Biochemist: The target is a SnoaL-like domain protein: MMVKEAENLENQENLELFCNEWLNAWTGNKPKNLIDFYADDTYYRDPANSEGINGCEHLLNYFEKLLKRNPNWKWELIELFPTEKGFNFKWKSTIPIGTEQIIEYGMDIVELEPSNKRKIKRNEVYFDRTQFFSTLKKKM

The starting antibody Fv, numbered sequentially along each chain, is: VH: QVQLQQSGAELMKPGASVKISCKATGYNIIAFIMEWVKQRPGHGLEWIGEIVNYNGALHYNEKFKGKATFTADKSSNTAYMQLSSLTSEDSAVYYCARLYDVLEGIYDYWGQGTSVTVSS VL: DIKMTQSPSSMYASLGERVTITCKASQDINKVLNWFQQKPGKSPKTLIYRASNLADGVPSRFSGSGSGQDYSLTISSLEYEDMGIYYCLQAWVLPDTFGSGTKLEIK

Folding the sequences together gives this model.
Amino acid sequence: MMVKEAENLENQENLELFCNEWLNAWTGNKPKNLIDFYADDTYYRDPANSEGINGCEHLLNYFEKLLKRNPNWKWELIELFPTEKGFNFKWKSTIPIGTEQIIEYGMDIVELEPSNKRKIKRNEVYFDRTQFFSTLKKKM
Amino acid sequence: QVQLQQSGAELMKPGASVKISCKATGYNIIAFIMEWVKQRPGHGLEWIGEIVNYNGALHYNEKFKGKATFTADKSSNTAYMQLSSLTSEDSAVYYCARLYDVLEGIYDYWGQGTSVTVSS
Amino acid sequence: DIKMTQSPSSMYASLGERVTITCKASQDINKVLNWFQQKPGKSPKTLIYRASNLADGVPSRFSGSGSGQDYSLTISSLEYEDMGIYYCLQAWVLPDTFGSGTKLEIK
């Protein structure tokens, strides 16, 4: 019991460290750094790509366009839940708009490559896109 | 109702510059990306580039670097494109279009177009 | 740059006919393909986004399909108001690129 609890705490901390490193790669228009966190045959989906993107080649194409347009968005780990194959987590996005900011929250499913736990095999992003637009209208 | 109202037709001399406006109503331009498109008879539609209004980033088609310059004015809710060093090849109809959101890649509203004619 | 090859460049069709226009991308564009209609003297109007989704206010006789490199726009029963030029657009990789257009004329 005590050994298992210590292993779970260490696993939690290791996953949080990985997640923070990965989230930092989403900022600054660094798509080649970001894609390095993904397995070659990864699966990715978000609300704009609900049918999913398969493989690093397609995903890199998407990241290049996305990060080029949004280099200054910041992403923070709020809470991480270890799973058998990786983790799920809640994030906070800080979106700079001129001298102001917009704050949004969302969650991801993350599964890691069994043979290399520093590579993401599956990443699914979930958030309410209508809150983003509603928040922008209020800043008007 | 989202509407993009562009400035009127321009008759220009070679070597001059022209500034086309695109005034948005029904939404705040700072929330969206504005796309600019050229339409020349017999040549179809060409993407000129975009301005990411919420952070000021500019992305140009390589063909139009040095030709087109994008700006925006939040207080008037208006986007602008300036074309410099005009030649007869710049004679075209120019459109602004709104990109629906950052993730979708959808042009959902188009301006009515601005005709630029460069005299020879 | 992704080249969009649109076919046919022009066509004649009769009222009530089924019309199909195609676009081929030079590489896989992950269904990030839009279709526009431009009536004479008007600005483009979005018909279809993400290959198969009908834009708000567009008649249900319009539909889109395709994946990978190959996409099509179909008008199930041609109406007189459908005359104009149709363009596809890939928005997967910058620069965004358009097909050369299909001029649809009614007999």

Structural biologist: All structures and binding changes here are computed predictions, not laboratory measurements.

Biochemist: Should I expect the heavy-chain substitution H:L103I to boost binding?

Structural biologist: No, expect essentially no change. Leucine rests against the target's A48 and F127, while isoleucine, which branches closer to the backbone, keeps only A48. H:F32 also loses target F133, and light-chain L:W92 loses target I53, at little apparent cost. The starting design remains the template.

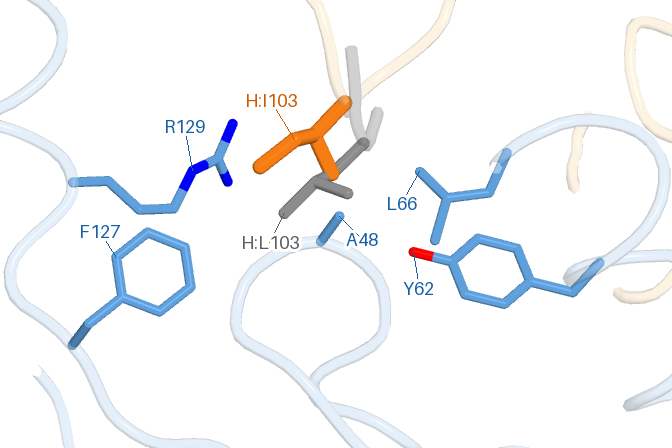
H:L103I near target A48 and F127, with the old side chain gray, the new one orange and target residues blue. These views use one predicted model apiece and draw its polar contacts as dashes; the discussion ignores those that don't recur across predictions.

Biochemist: What does H:N28I/H:H59W do to predicted binding?

Structural biologist: Decline. H:I28 preserves the contact with target M140. H:W59 still touches target K68, but gives up histidine's hydrogen bond to that residue's backbone and its contact with R69. Salt bridges also disappear from H:E35 to target R69, H:E104 to R129 and L:D96 to K65. The bulky indole may disturb these pairings, though neither substitution is isolated.

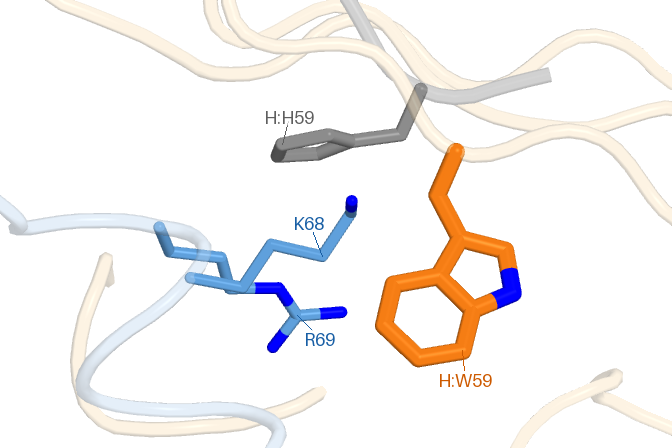
H:H59W with target K68 and R69.

Biochemist: Would you classify L:V93P/L:L94N as affinity-enhancing, affinity-reducing or neutral?

Structural biologist: Neutral, as modelled. In CDR-L3, L:V93 lies against target N61 and L:L94 against K65, whereas their replacements only graze the surface. H:F32 loses target F133, but L:N30 gains a contact with target H58 and L:W92 hydrogen-bonds to it, which may compensate. The template is unchanged.

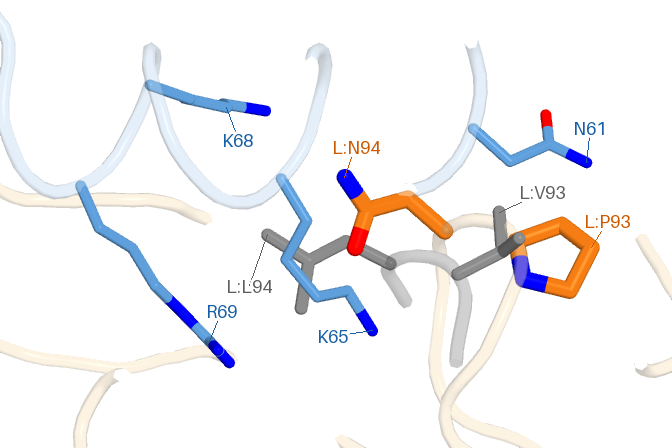
L:V93P/L:L94N beside target N61, K65 and K68.

Biochemist: Is H:N28D likely to strengthen binding?

Structural biologist: No, expect about the same. This CDR-H1 residue trades its contact with target M140 for a glancing approach to K139. H:Y54 gains a backbone hydrogen bond with target G98, and H:F32 again loses F133. The new carboxylate forms no salt bridge despite the nearby lysine.

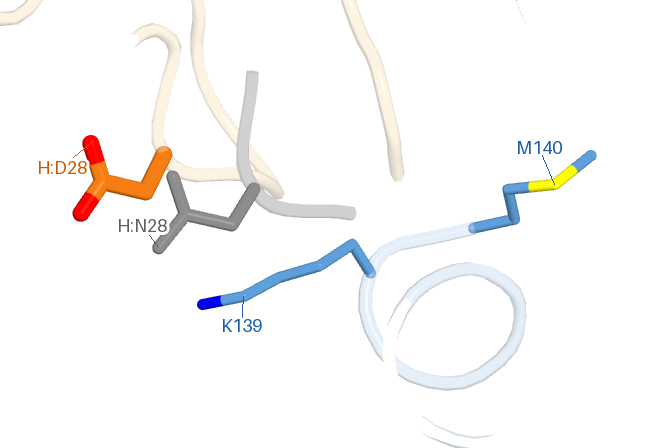
H:N28D near target K139 and M140.

Biochemist: Give me a verdict on the predicted effect of H:N55Q.

Structural biologist: None. In CDR-H2, asparagine hydrogen-bonds to the backbone of target R69. The longer glutamine instead touches P71 and bonds to N72 and the P96 backbone. H:N28 gains a bond to the target's K139 backbone, while H:F32 loses F133. Extra hydrogen bonds need not help, perhaps because they replace bonds to water.

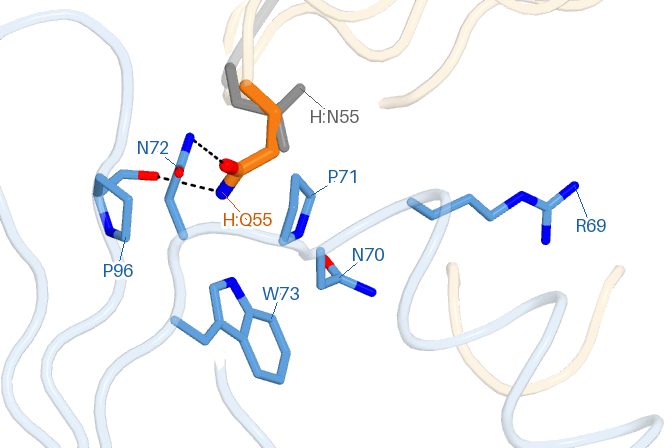
H:N55Q among target R69, P71, N72 and P96.

Biochemist: How would you classify H:E104I/L:L94F?

Structural biologist: Affinity-enhancing, by prediction, and it becomes the template. In CDR-H3, H:I104 keeps the contact with target A48 but gives up glutamate's salt bridge to R129. L:F94 spans target K65, K68 and R69, where leucine meets only K65. H:V102 gains a backbone hydrogen bond to R69, and H:F32 loses target F133. An aromatic ring plausibly suits the long hydrocarbon stems of lysine and arginine, but either substitution could account for the gain.

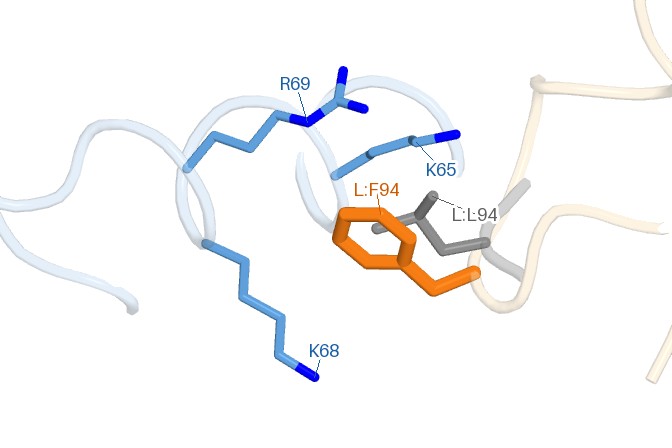
L:L94F with target K65, K68 and R69.

Biochemist: Should I expect a boost from H:Y54L/H:N55K?

Structural biologist: No, expect a decline. H:Y54 hydrogen-bonds to target N70, leans on I97 and pairs backbones with G98, while leucine holds no consistent contact. H:K55 touches target P96 in place of the bond to R69's backbone, and H:V102 loses its bond to R69 too. Since glutamine at H:55 gives up the R69 bond harmlessly, I suspect the missing tyrosine, although lysine's charge could also matter.

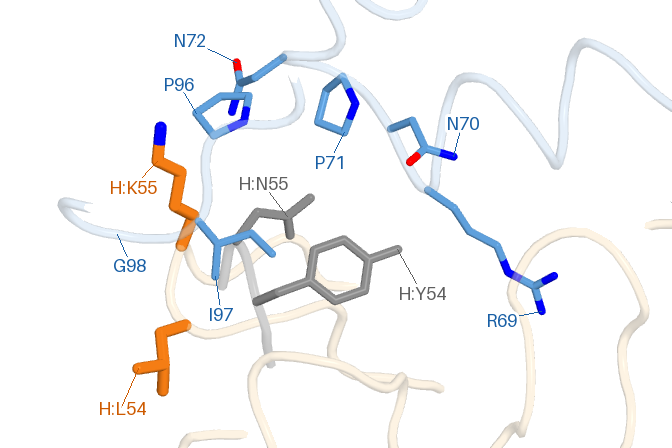
H:Y54L/H:N55K near target R69, N70, P96 and I97.

Biochemist: Describe the predicted consequence of H:E50R.

Structural biologist: Decline, and a large one. H:E50 in CDR-H2 forms a salt bridge with target R69. Arginine would put a longer, positive side chain beside that positive charge, so repulsion and crowding are likely causes. The variant cannot be placed reliably on the target, so its contacts are unknown.

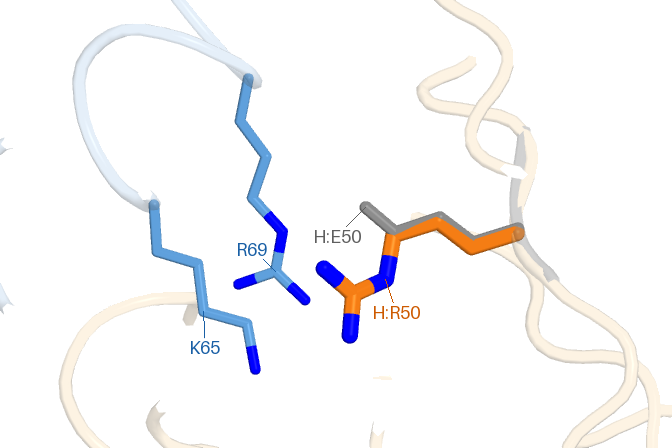
H:E50R laid onto the template's pose, with target K65 and R69.

Biochemist: Is H:H59Q enhancing, reducing or neutral for affinity?

Structural biologist: Neutral, in the prediction. Glutamine stays against target K68 but loses the backbone hydrogen bond and the R69 contact. Tryptophan loses the same interactions, which suggests that the H:N28I/H:H59W decline has another source, such as its broken salt bridges. The template keeps histidine.

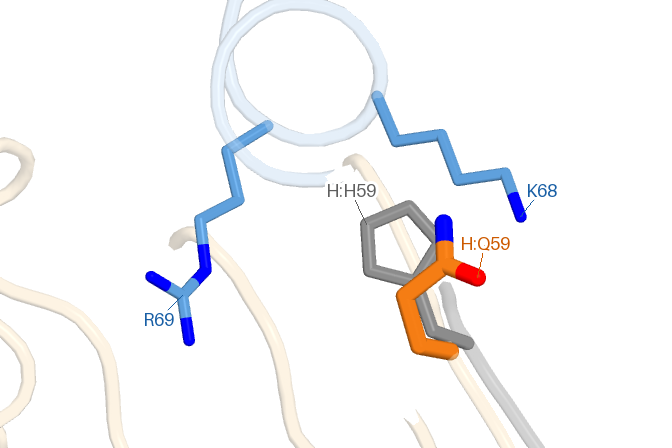
H:H59Q beside target K68 and R69.

Biochemist: Would H:A31Y boost binding?

Structural biologist: Yes, a boost is predicted. Alanine in CDR-H1 reaches only target L136. Tyrosine lies against I97, L136 and K139 and hydrogen-bonds to E100, while H:Y100 gains a contact with target F133. The ring appears to cover hydrophobic surface beyond a methyl group's reach, with a polar partner for its hydroxyl at the edge. H:Y31 joins the template.

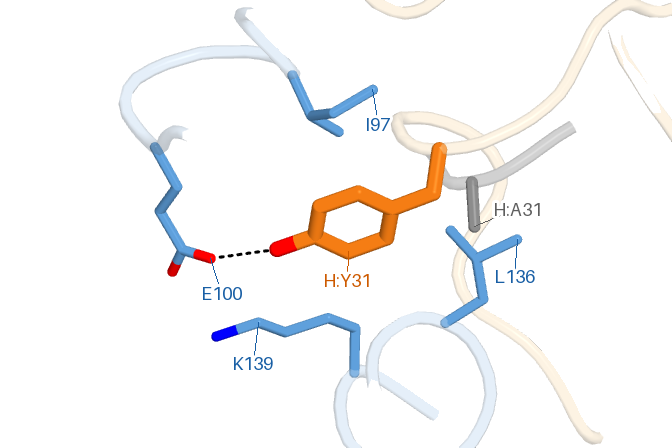
H:A31Y among target I97, E100, L136 and K139.

Biochemist: What is your prediction for H:V102F/L:N30Q?

Structural biologist: Improvement. Valine in CDR-H3 contacts target W73, whereas phenylalanine nestles among L66, N70, W73 and I95. In CDR-L1, glutamine settles against target H58, where asparagine only skims G52, I53 and H58. H:I30 and H:Y54 also gain contacts with target I97 and I95, respectively. Fuller occupation of a largely hydrophobic pocket is a plausible reason, but the substitutions' shares cannot be separated. Both are carried forward.

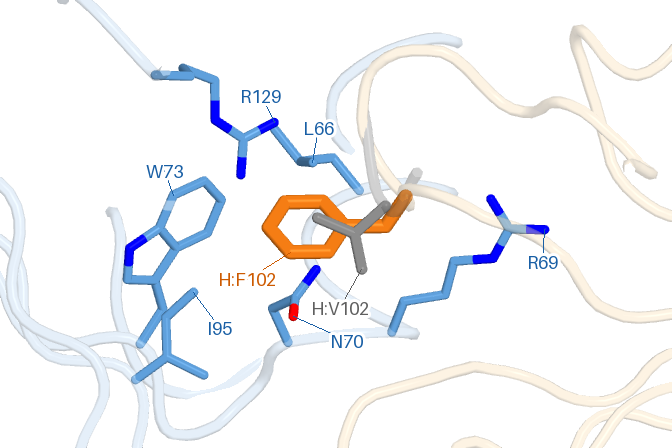
H:V102F with target L66, N70, W73 and I95.

Biochemist: Which affinity class does L:A91Y/L:D96Y fall into?

Structural biologist: Affinity-reducing, as computed. L:Y91 keeps alanine's backbone hydrogen bond to target K65. L:Y96 touches K65 and hydrogen-bonds to R69, but aspartate's salt bridge to K65 is gone, as is the bridge from H:E35 to R69. Neutral rings seem a poor exchange for charge pairing here, so the template stands.

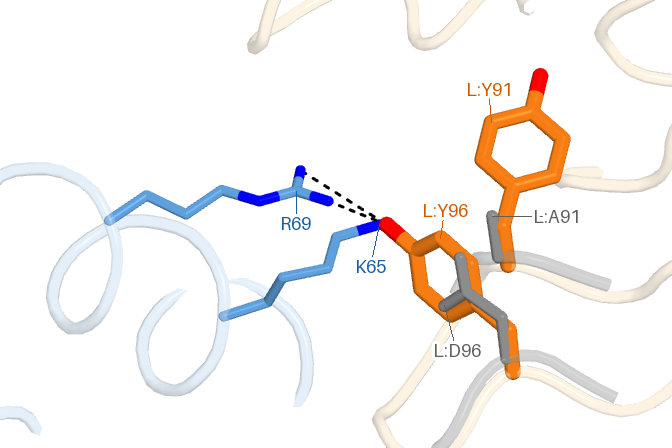
L:A91Y/L:D96Y near target K65 and R69.

Biochemist: Should I expect tighter binding from L:K31R/L:A91Q?

Structural biologist: No, expect no real change. Arginine preserves lysine's salt bridge to target E51, and glutamine keeps the hydrogen bond to target K65. That bond uses the binder's backbone, which probably explains why it survives with alanine, tyrosine or glutamine at L:91.

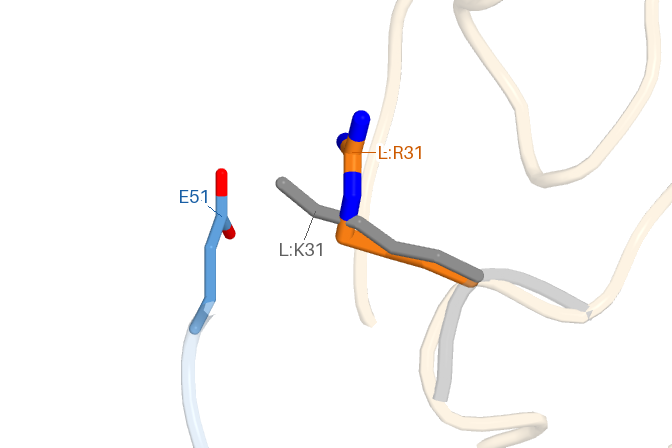
L:K31R with target E51.

Biochemist: Sum up the predicted effect of H:Y100E/L:Q30D.

Structural biologist: Decline. H:Y100 sits against target F133, while glutamate finds no lasting partner. L:D30 merely brushes target I53 and H58, loosening glutamine's contact, although L:D28 gains a hydrogen bond to H58. Both substitutions put a smaller, charged group where a neutral one makes contact, and either may be responsible.

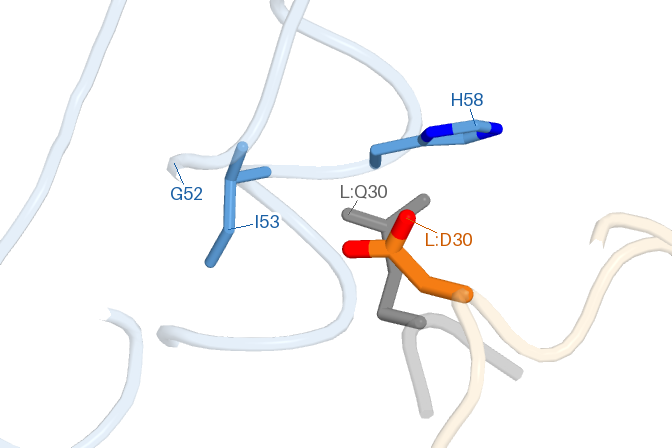
L:Q30D beside target G52, I53 and H58.

Biochemist: How does H:R98E classify?

Structural biologist: Neutral for predicted affinity. Neither side chain at this CDR-H3 position consistently engages the target, though H:F102 gains a backbone hydrogen bond to target R69. Unlike H:E50R, this charge reversal removes no salt bridge to the target, which may be why it is tolerated. The template keeps arginine.

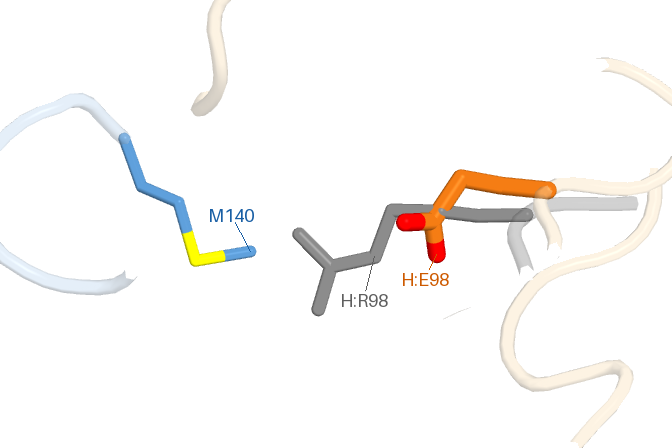
H:R98E with target M140.

Biochemist: Which design comes out best overall?

Structural biologist: The one carrying H:A31Y/H:V102F/H:E104I/L:N30Q/L:L94F, with far better predicted binding than the start and a confidently modelled interface. Its sequence is: VH: QVQLQQSGAELMKPGASVKISCKATGYNIIYFIMEWVKQRPGHGLEWIGEIVNYNGALHYNEKFKGKATFTADKSSNTAYMQLSSLTSEDSAVYYCARLYDFLIGIYDYWGQGTSVTVSS VL: DIKMTQSPSSMYASLGERVTITCKASQDIQKVLNWFQQKPGKSPKTLIYRASNLADGVPSRFSGSGSGQDYSLTISSLEYEDMGIYYCLQAWVFPDTFGSGTKLEIK

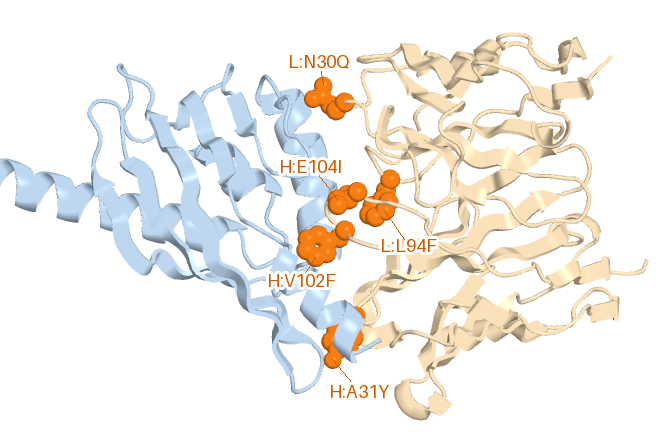
The whole final complex, with the target pale blue, the binder pale orange and side chains that differ from the start as orange spheres.

Biochemist: So what does this target want from a binder?

Structural biologist: The predictions favor acidic partners for its basic residues: H:E35 and H:E50 for target R69, L:D96 for K65, and H:D101 for R129, although that last pairing rests on contacts alone. Either lysine or arginine at L:31 serves target E51.

Around these charges, they favor aromatic side chains. The clearest case is H:Y31, covering target I97 and L136 while bonding to E100. H:F102 beside target W73 and L:F94 across target K65, K68 and R69 fit the pattern, though each arrives with a second substitution. The favored design also keeps H:Y54 by target N70 and I97, H:Y100 on F133, and L:W92 and L:Q30 against H58.

The predictions argue most strongly against arginine at H:50. They also disfavor designs that add bulk at the expense of the salt bridges to target K65 and R69, or strip rings from H:54 or H:100, though that evidence comes from paired substitutions. Modest swaps at H:28, H:55, H:59 and H:103 change little. The favored approach is to preserve the charge pairs around target K65 and R69 and extend rings onto hydrophobic surface that small side chains leave uncovered.